The target is the S4 RNA-binding domain of the small ribosomal subunit protein uS4 from Ehrlichia ruminantium. Its site combines an exposed strand edge with neighbouring helices and loops, and an 86-residue minibinder meets it mainly through its first strand and first helix. All structures and binding outcomes described here are computational predictions, and none comes from an assay.

Target sequence: SMLSSVLYNSGLVPTIFSARQLISHKHVLVNGKVVNISSYSVKPGDTIKLREKAVNLPPVLAAIDAQEQKVPDYLEVD

Starting binder: GEIVTIEFELGKGNSIIQTIELKASNKLRVIIDLHAKSPKDLKYLFGLAKLIKRNIKKRMKKAKIKEKFRRISKNKYRIILYLILN

Predicted complex (target, then binder):
Amino acid sequence: SMLSSVLYNSGLVPTIFSARQLISHKHVLVNGKVVNISSYSVKPGDTIKLREKAVNLPPVLAAIDAQEQKVPDYLEVD
Amino acid sequence: GEIVTIEFELGKGNSIIQTIELKASNKLRVIIDLHAKSPKDLKYLFGLAKLIKRNIKKRMKKAKIKEKFRRISKNKYRIILYLILN
Repeated sequence: SMLSSVLYNSGLVPTIFSARQLISHKHVLVNGKVVNISSYSVKPGDTIKLREKAVNLPPVLAAIDAQEQKVPDYLEVD
Repeated sequence: GEIVTIEFELGKGNSIIQTIELKASNKLRVIIDLHAKSPKDLKYLFGLAKLIKRNIKKRMKKAKIKEKFRRISKNKYRIILYLILN
């Protein structure tokens, strides 16, 4: 699968465009090496890392600034 | 099972690690590990986790999803999503 699609489907970014921006701006490493090509083919066993200090996460995360802090509505099922 | 790991470093020692495992042809297990540097950072990490879950649910809306939430330690939490794809 393409690196941009993997990032998008992971839920870490709100749009495929945001995934492409992170990649093109060299915020993404695959197996420890920067990959700036969105069409890079991700294979099973690959480890994808988003660089620390990419504090301007996708625009959706910036829009969450207006969101009040909430206790997550999680259920523990045993 | 085929595994892809995505590590998201957030600065200040905070991180989110997502592990996506193909359990069977139509079953995925997504593990979201939240590692906070301090308790005050947990609210930020829970907010990000909520966003991640929402995005996964939107993109896989034909899947049946079961969710478990576990505290691993004081500043480490795990969310497990079990997805059954159509």

Each round changes binder residues in the reference, the best design so far, which is replaced only when a variant outranks it.

The first round combines N55L and R70K. Helix residue N55 hydrogen-bonds to the backbone of target G11, while R70, in the fourth strand, grazes target D78. Binding is expected to stay about level, so the reference stands. The pose shifts, L55 rests on G11 without the hydrogen bond, and K70 finds no steady partner. That bond appears dispensable here.

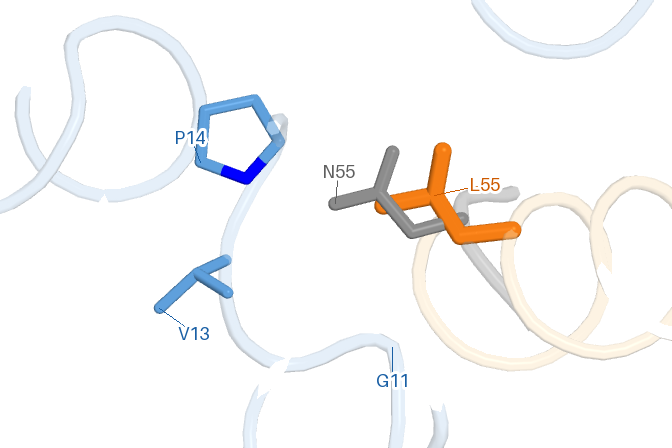
N55L beside target G11, V13 and P14, with the old side chain gray, the new one orange and target residues blue. In every panel, a dashed line is a polar contact in that particular model; only those that persist from model to model count as bonds in the text.

Round two makes E9L, L10F and R59L. E9 forms a salt bridge with target K49, L10 brushes target L57, and R59 hydrogen-bonds to the target backbone at Y8, V13 and P14. The model suggests lower affinity, and the changes are dropped. No reliable pose emerges. Removing two polar anchors is a plausible cause, though the larger F10 may contribute.

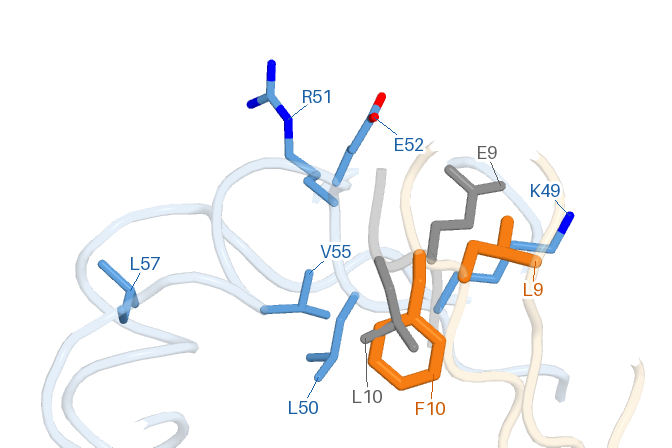
E9L and L10F near target K49, L50, E52 and L57.

Round three tries K43R, at a helix position with no steady target contact. Predicted binding is roughly tied, and the lysine stays. The arginine also lacks a partner, which probably explains the indifference.

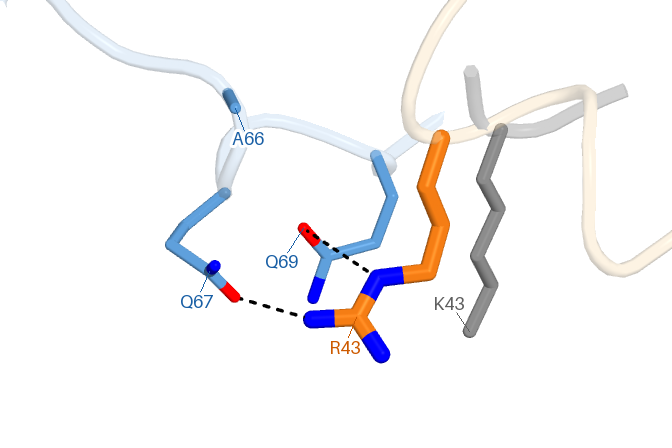
K43R near target A66, Q67 and Q69.

Round four introduces E2P where the first strand lies against target P44. The variant ranks about equally for predicted binding and is not kept. Proline preserves the contact, suggesting that it needs no charge, although binder E9 loses its backbone bond to target L50.

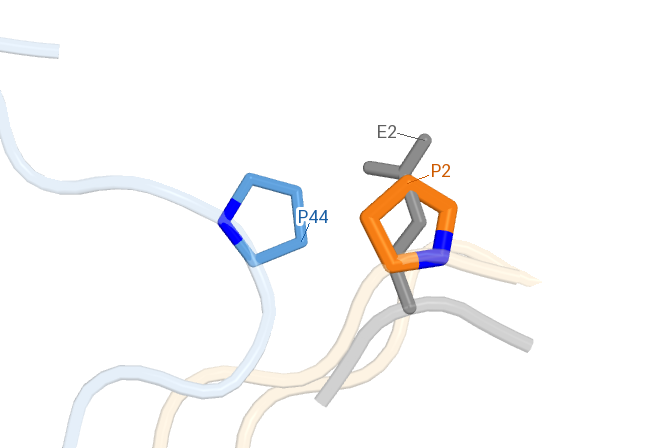
E2P beside target P44.

Round five makes F8L, replacing a first-strand ring that lies against target L12, L50 and L57. Predicted binding is enhanced, and the variant becomes the reference. L8 contacts target L50 and V55, and binder E7 now reaches target T47. A smaller hydrophobic side chain may let the paired strands settle together more comfortably.

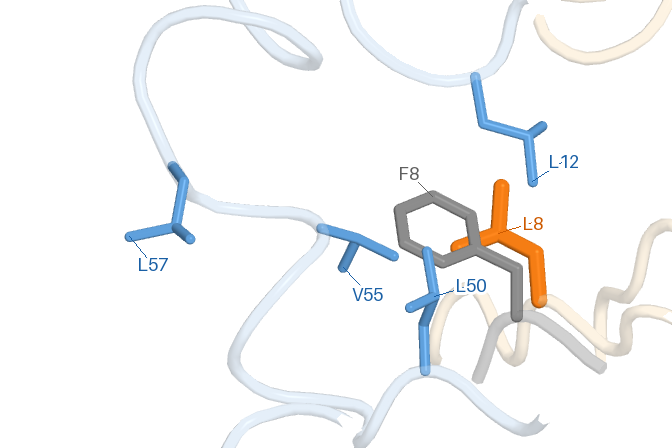
F8L among target L12, L50, V55 and L57.

Round six pairs E7K with M60N. E7 shares backbone hydrogen bonds with target I48 and L50 and lies against T47 and K49; the binder's loop residue M60 only skims target N9. Binding is expected to decrease, and neither change is retained. The complex cannot be placed with confidence. A lysine beside target K49 could be repelled, but its effect is not separable from that of M60N.

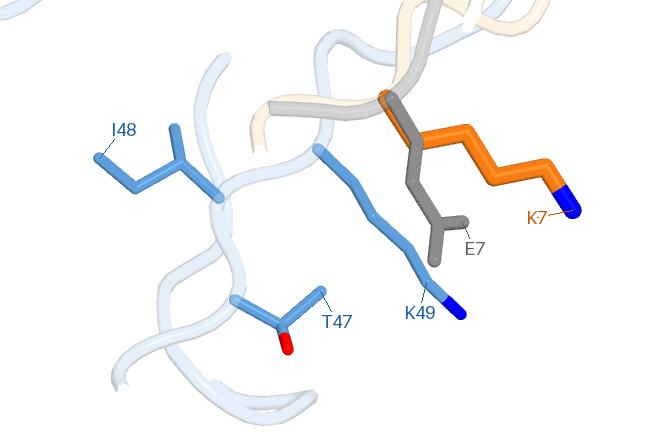
E7K beside target T47, I48 and K49.

Round seven alters the fourth strand with K66V and F69Y. K66 has no lasting contact, and F69 rests on target L75. The model suggests higher affinity, and both changes are carried forward. Y69 adds backbone pairing with L75, V66 lightly touches target V77 and D78, and binder E67 pairs with V77. Binder F46 also gains contact with target P72. A second stretch of paired strand probably explains the gain; valine favors strand geometry, but either change could be responsible.

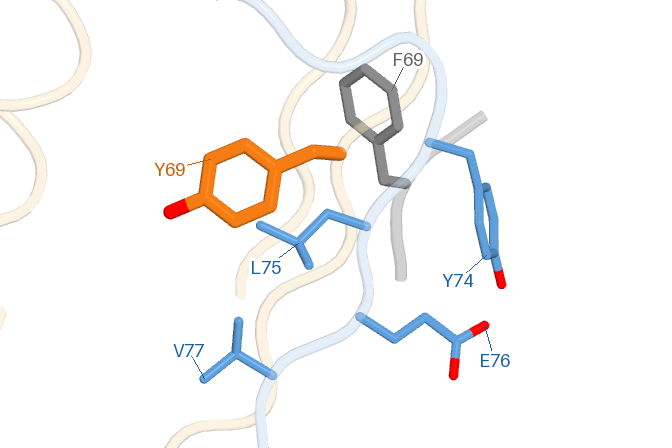
F69Y along target Y74, L75, E76 and V77.

Round eight combines E9R, I56E and I65A. E9 now only grazes target K49 through E52, helix residue I56 sits on target S10, and I65 brushes target V77 and D78. The predicted advantage lies heavily with the reference, which stays. The variant has no dependable pose. A positive charge near K49 and an acid in place of a packed isoleucine are both plausible liabilities.

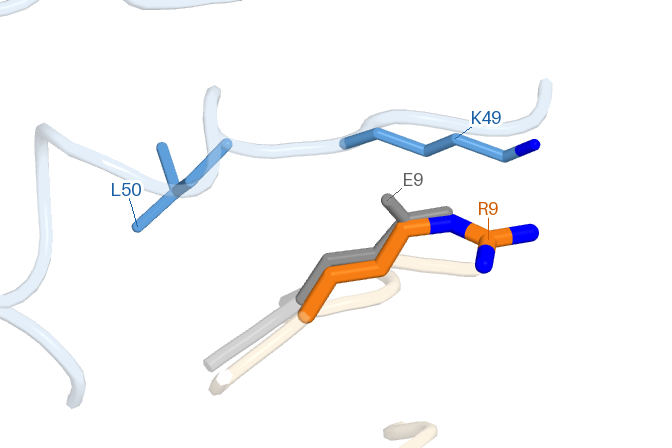
E9R near target K49 and L50.

Round nine makes K40R and Y77F. Helix residue K40 has no steady partner, whereas Y77, in the fifth strand, lies on target V71 and P72 and hydrogen-bonds to the P72 backbone. The variant ranks lower for predicted binding and is discarded. Neither new residue holds a contact, and binder E67 loses its pairing with target V77. The missing hydroxyl is the likelier cause, since it may secure the target loop leading into that strand.

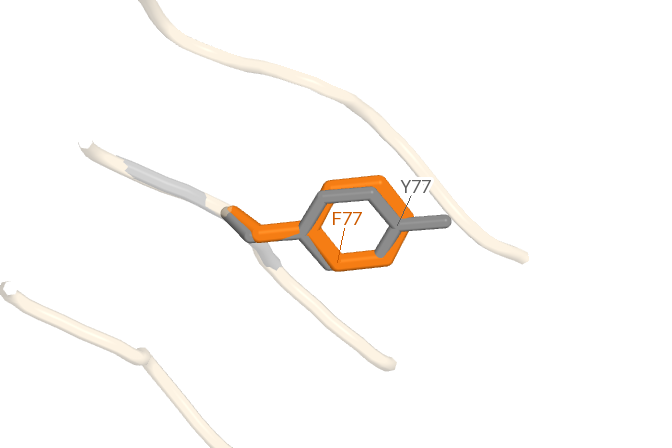
Y77F with the old binder laid onto the new pose, where no target residue is close enough to be drawn.

Round ten tries E7L and G11N in the first strand. E7 lies against target T47 and K49, and binder G11 just reaches target E52. Predicted binding is reduced, leaving the reference in place. L7 keeps the backbone pairing and the K49 contact but not T47, while N11 remains marginal. Losing the negative charge beside K49 may matter, as may losing glycine's flexibility.

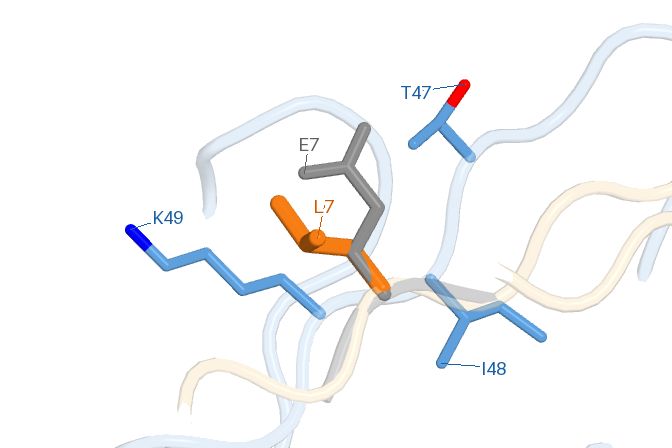
E7L against target T47, I48 and K49.

Round eleven makes I20V and I56M, in the second strand and the helix, where both isoleucines touch target S10. Binding is expected to remain about level, and the changes are not adopted. M56 maintains the contact, V20 loses it, and binder E9 gains a backbone bond to target E52. This patch seems to tolerate modest hydrophobic substitutions.

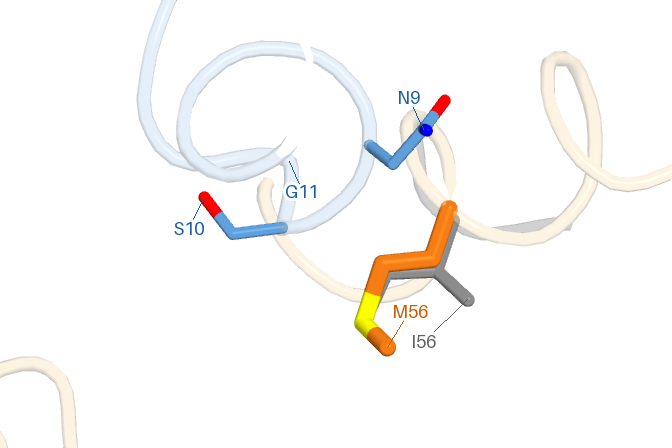
I56M beside target N9, S10 and G11.

Round twelve changes the helix with F46Y and L48R. F46 lies on target V71 and P72, and L48 on target I64. The model suggests increased affinity, making this the new reference. Y46 keeps the ring's contacts, while R48 rests on target L57 and hydrogen-bonds to the V55 backbone. Arginine's ability to pack along its length and bond at its tip may help, although the tyrosine's share is unknown.

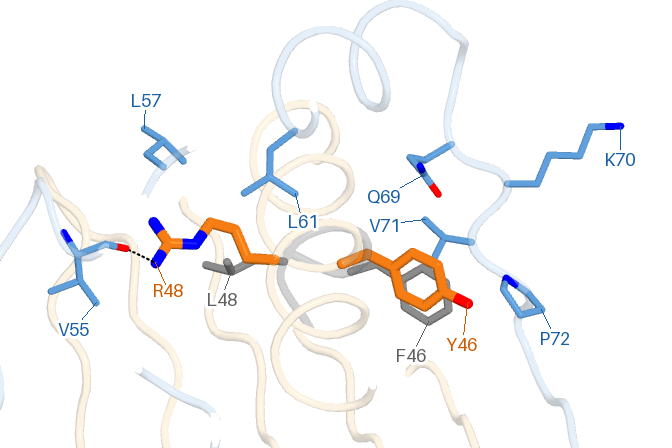
F46Y and L48R with target V55, L57, V71 and P72.

Round thirteen combines I3K, K40R and K43R. I3 pairs through its backbone with target G45, K40 has no stable contact, and K43 now grazes target D65, Q69 and V71. The predicted advantage goes to the variant, and all three changes are kept. K3 preserves the pairing, and R40 brushes target E68. R43 forms a salt bridge with E68, shares a backbone bond with Q69 and lies against V71. These contacts make R43 the likeliest contributor. Since K43R alone was predicted neutral in round three, any benefit probably depends on the changes made since or alongside it.

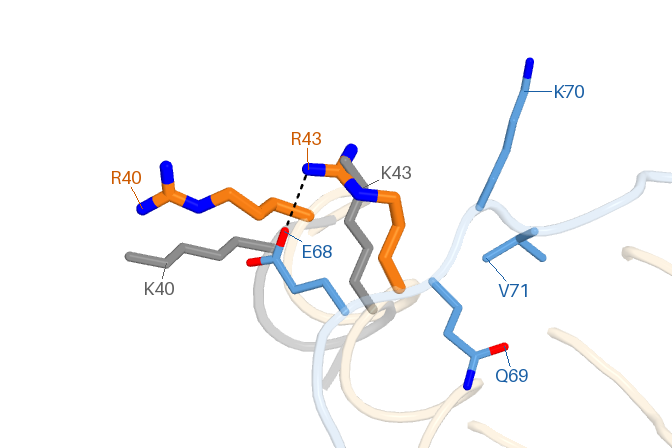
K43R and K40R near target E68, Q69, K70 and V71.

Round fourteen makes R70L, where the arginine only skims target D73. The variant ranks far lower for predicted binding and is rejected. L70 contacts target L75 and E76, but binder E67 loses its pairing with target V77, and Y69 no longer rests on L75. Leucine may disturb the alignment of these strands. Lysine was tolerated in round one, so a long, positive side chain may matter even with little direct contact.

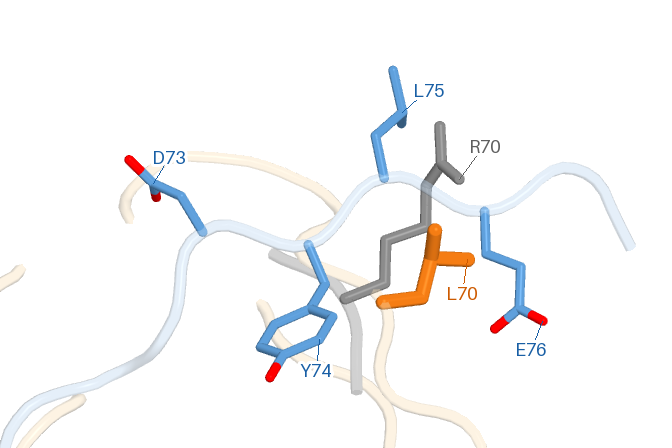
R70L beside target D73, Y74, L75 and E76.

Round fifteen tries R48M; in the current reference, R48 forms a salt bridge with target D65. Predicted binding is sharply reduced, so arginine stays. M48 has no steady contact, and binder R43 loses its packing against target E68 and its backbone bond to Q69. The salt bridge probably helps position this whole target loop, which an uncharged side chain may do less well.

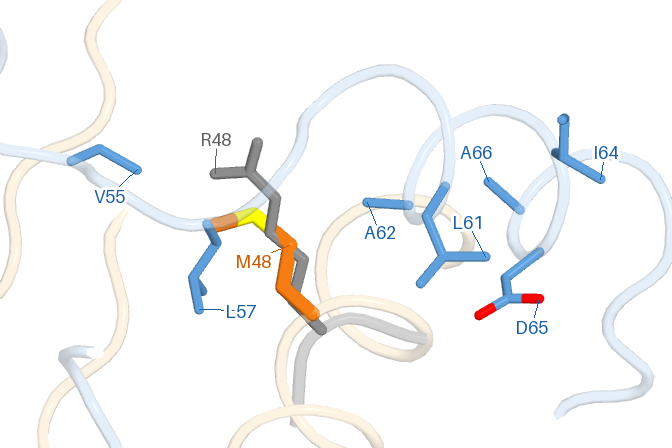
R48M near target L61, I64, D65 and A66.

Round sixteen pairs E7F with Y69F. E7 lies on target T47 and K49, Y69 on target L75, and both take part in backbone pairing. Binding is expected to fall steeply, and the reference holds. Both phenylalanines retain those contacts, though binder T5 loses its packing on target T47 and R71 its bond to the target V71 backbone. These small differences hardly explain so large a drop; the lost charge or hydroxyl may be involved.

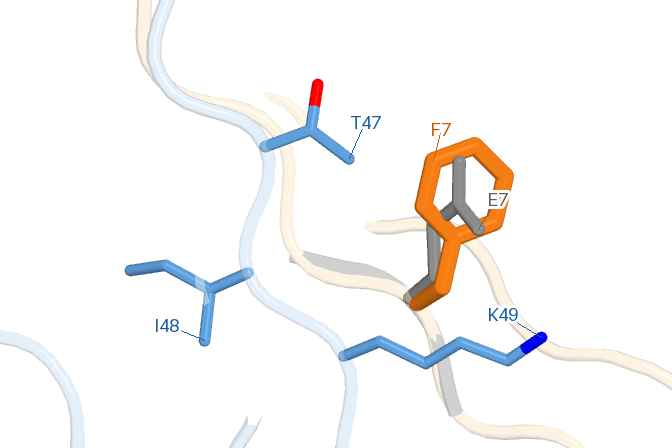
E7F against target T47, I48 and K49.

Round seventeen makes N55Y and R59I. N55 hydrogen-bonds to the target backbone at G11 and A63, and R59 at Y8 and V13. The model suggests much lower affinity, and both changes are set aside. Y55 spreads over target G11, V13 and P14, and I59 touches target Y8 and N9, but the hydrogen bonds vanish and binder R43 separates from target Q69. Added packing apparently cannot replace polar anchoring. Since N55L was tolerated earlier, suspicion falls on the lost arginine or the tyrosine's bulk.

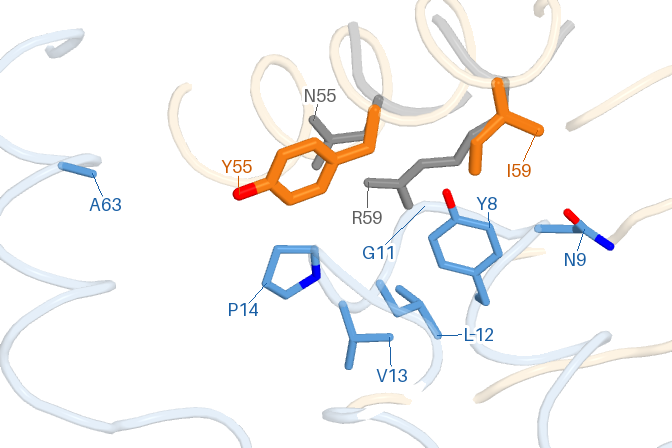
R59I and N55Y near target Y8, N9, G11, V13, P14 and A63.

The best design overall is the reference from round thirteen, carrying I3K, F8L, K40R, K43R, F46Y, L48R, K66V and F69Y. Its predicted binding ranks far above that of the start, and its interface is modelled with confidence.

Final binder: GEKVTIELELGKGNSIIQTIELKASNKLRVIIDLHAKSPRDLRYLYGRAKLIKRNIKKRMKKAKIVEKYRRISKNKYRIILYLILN

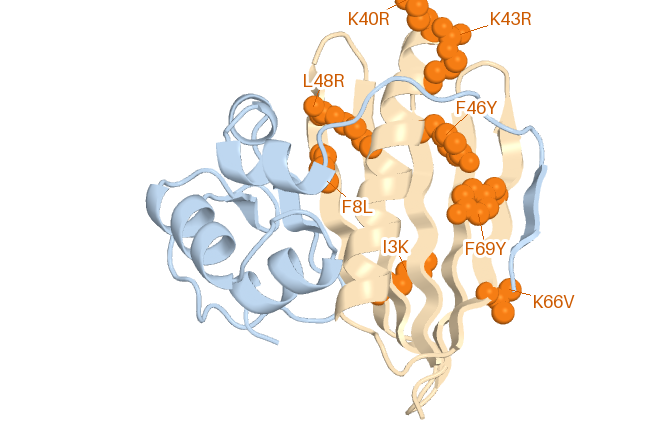
The final complex, with the target pale blue, the binder pale orange and side chains that differ from the start as orange spheres.

The predictions favor a binder that pairs with two target strands: binder positions 3 to 7 along target G45 to L50, and positions 67 to 71 along target D73 to V77. The first strand does best with leucine at 8 and glutamates at 7 and 9 beside target K49. Around the second pairing, the favored binder residues are tyrosines at 69 and 77, the latter bonding to the target P72 backbone, and arginine at 70. On the binder helix, the model favors arginines at 43 and 48 facing target E68 and D65, another at 59 bonding to the target backbone, an aromatic ring at 46 over target V71 and P72, and a hydrophobic residue at 56. It disfavors positive charge beside target K49 and, most consistently, hydrophobic replacements for the binder's glutamates 7 and 9 or arginines 48, 59 and 70, although of these only 48 and 70 are tested alone.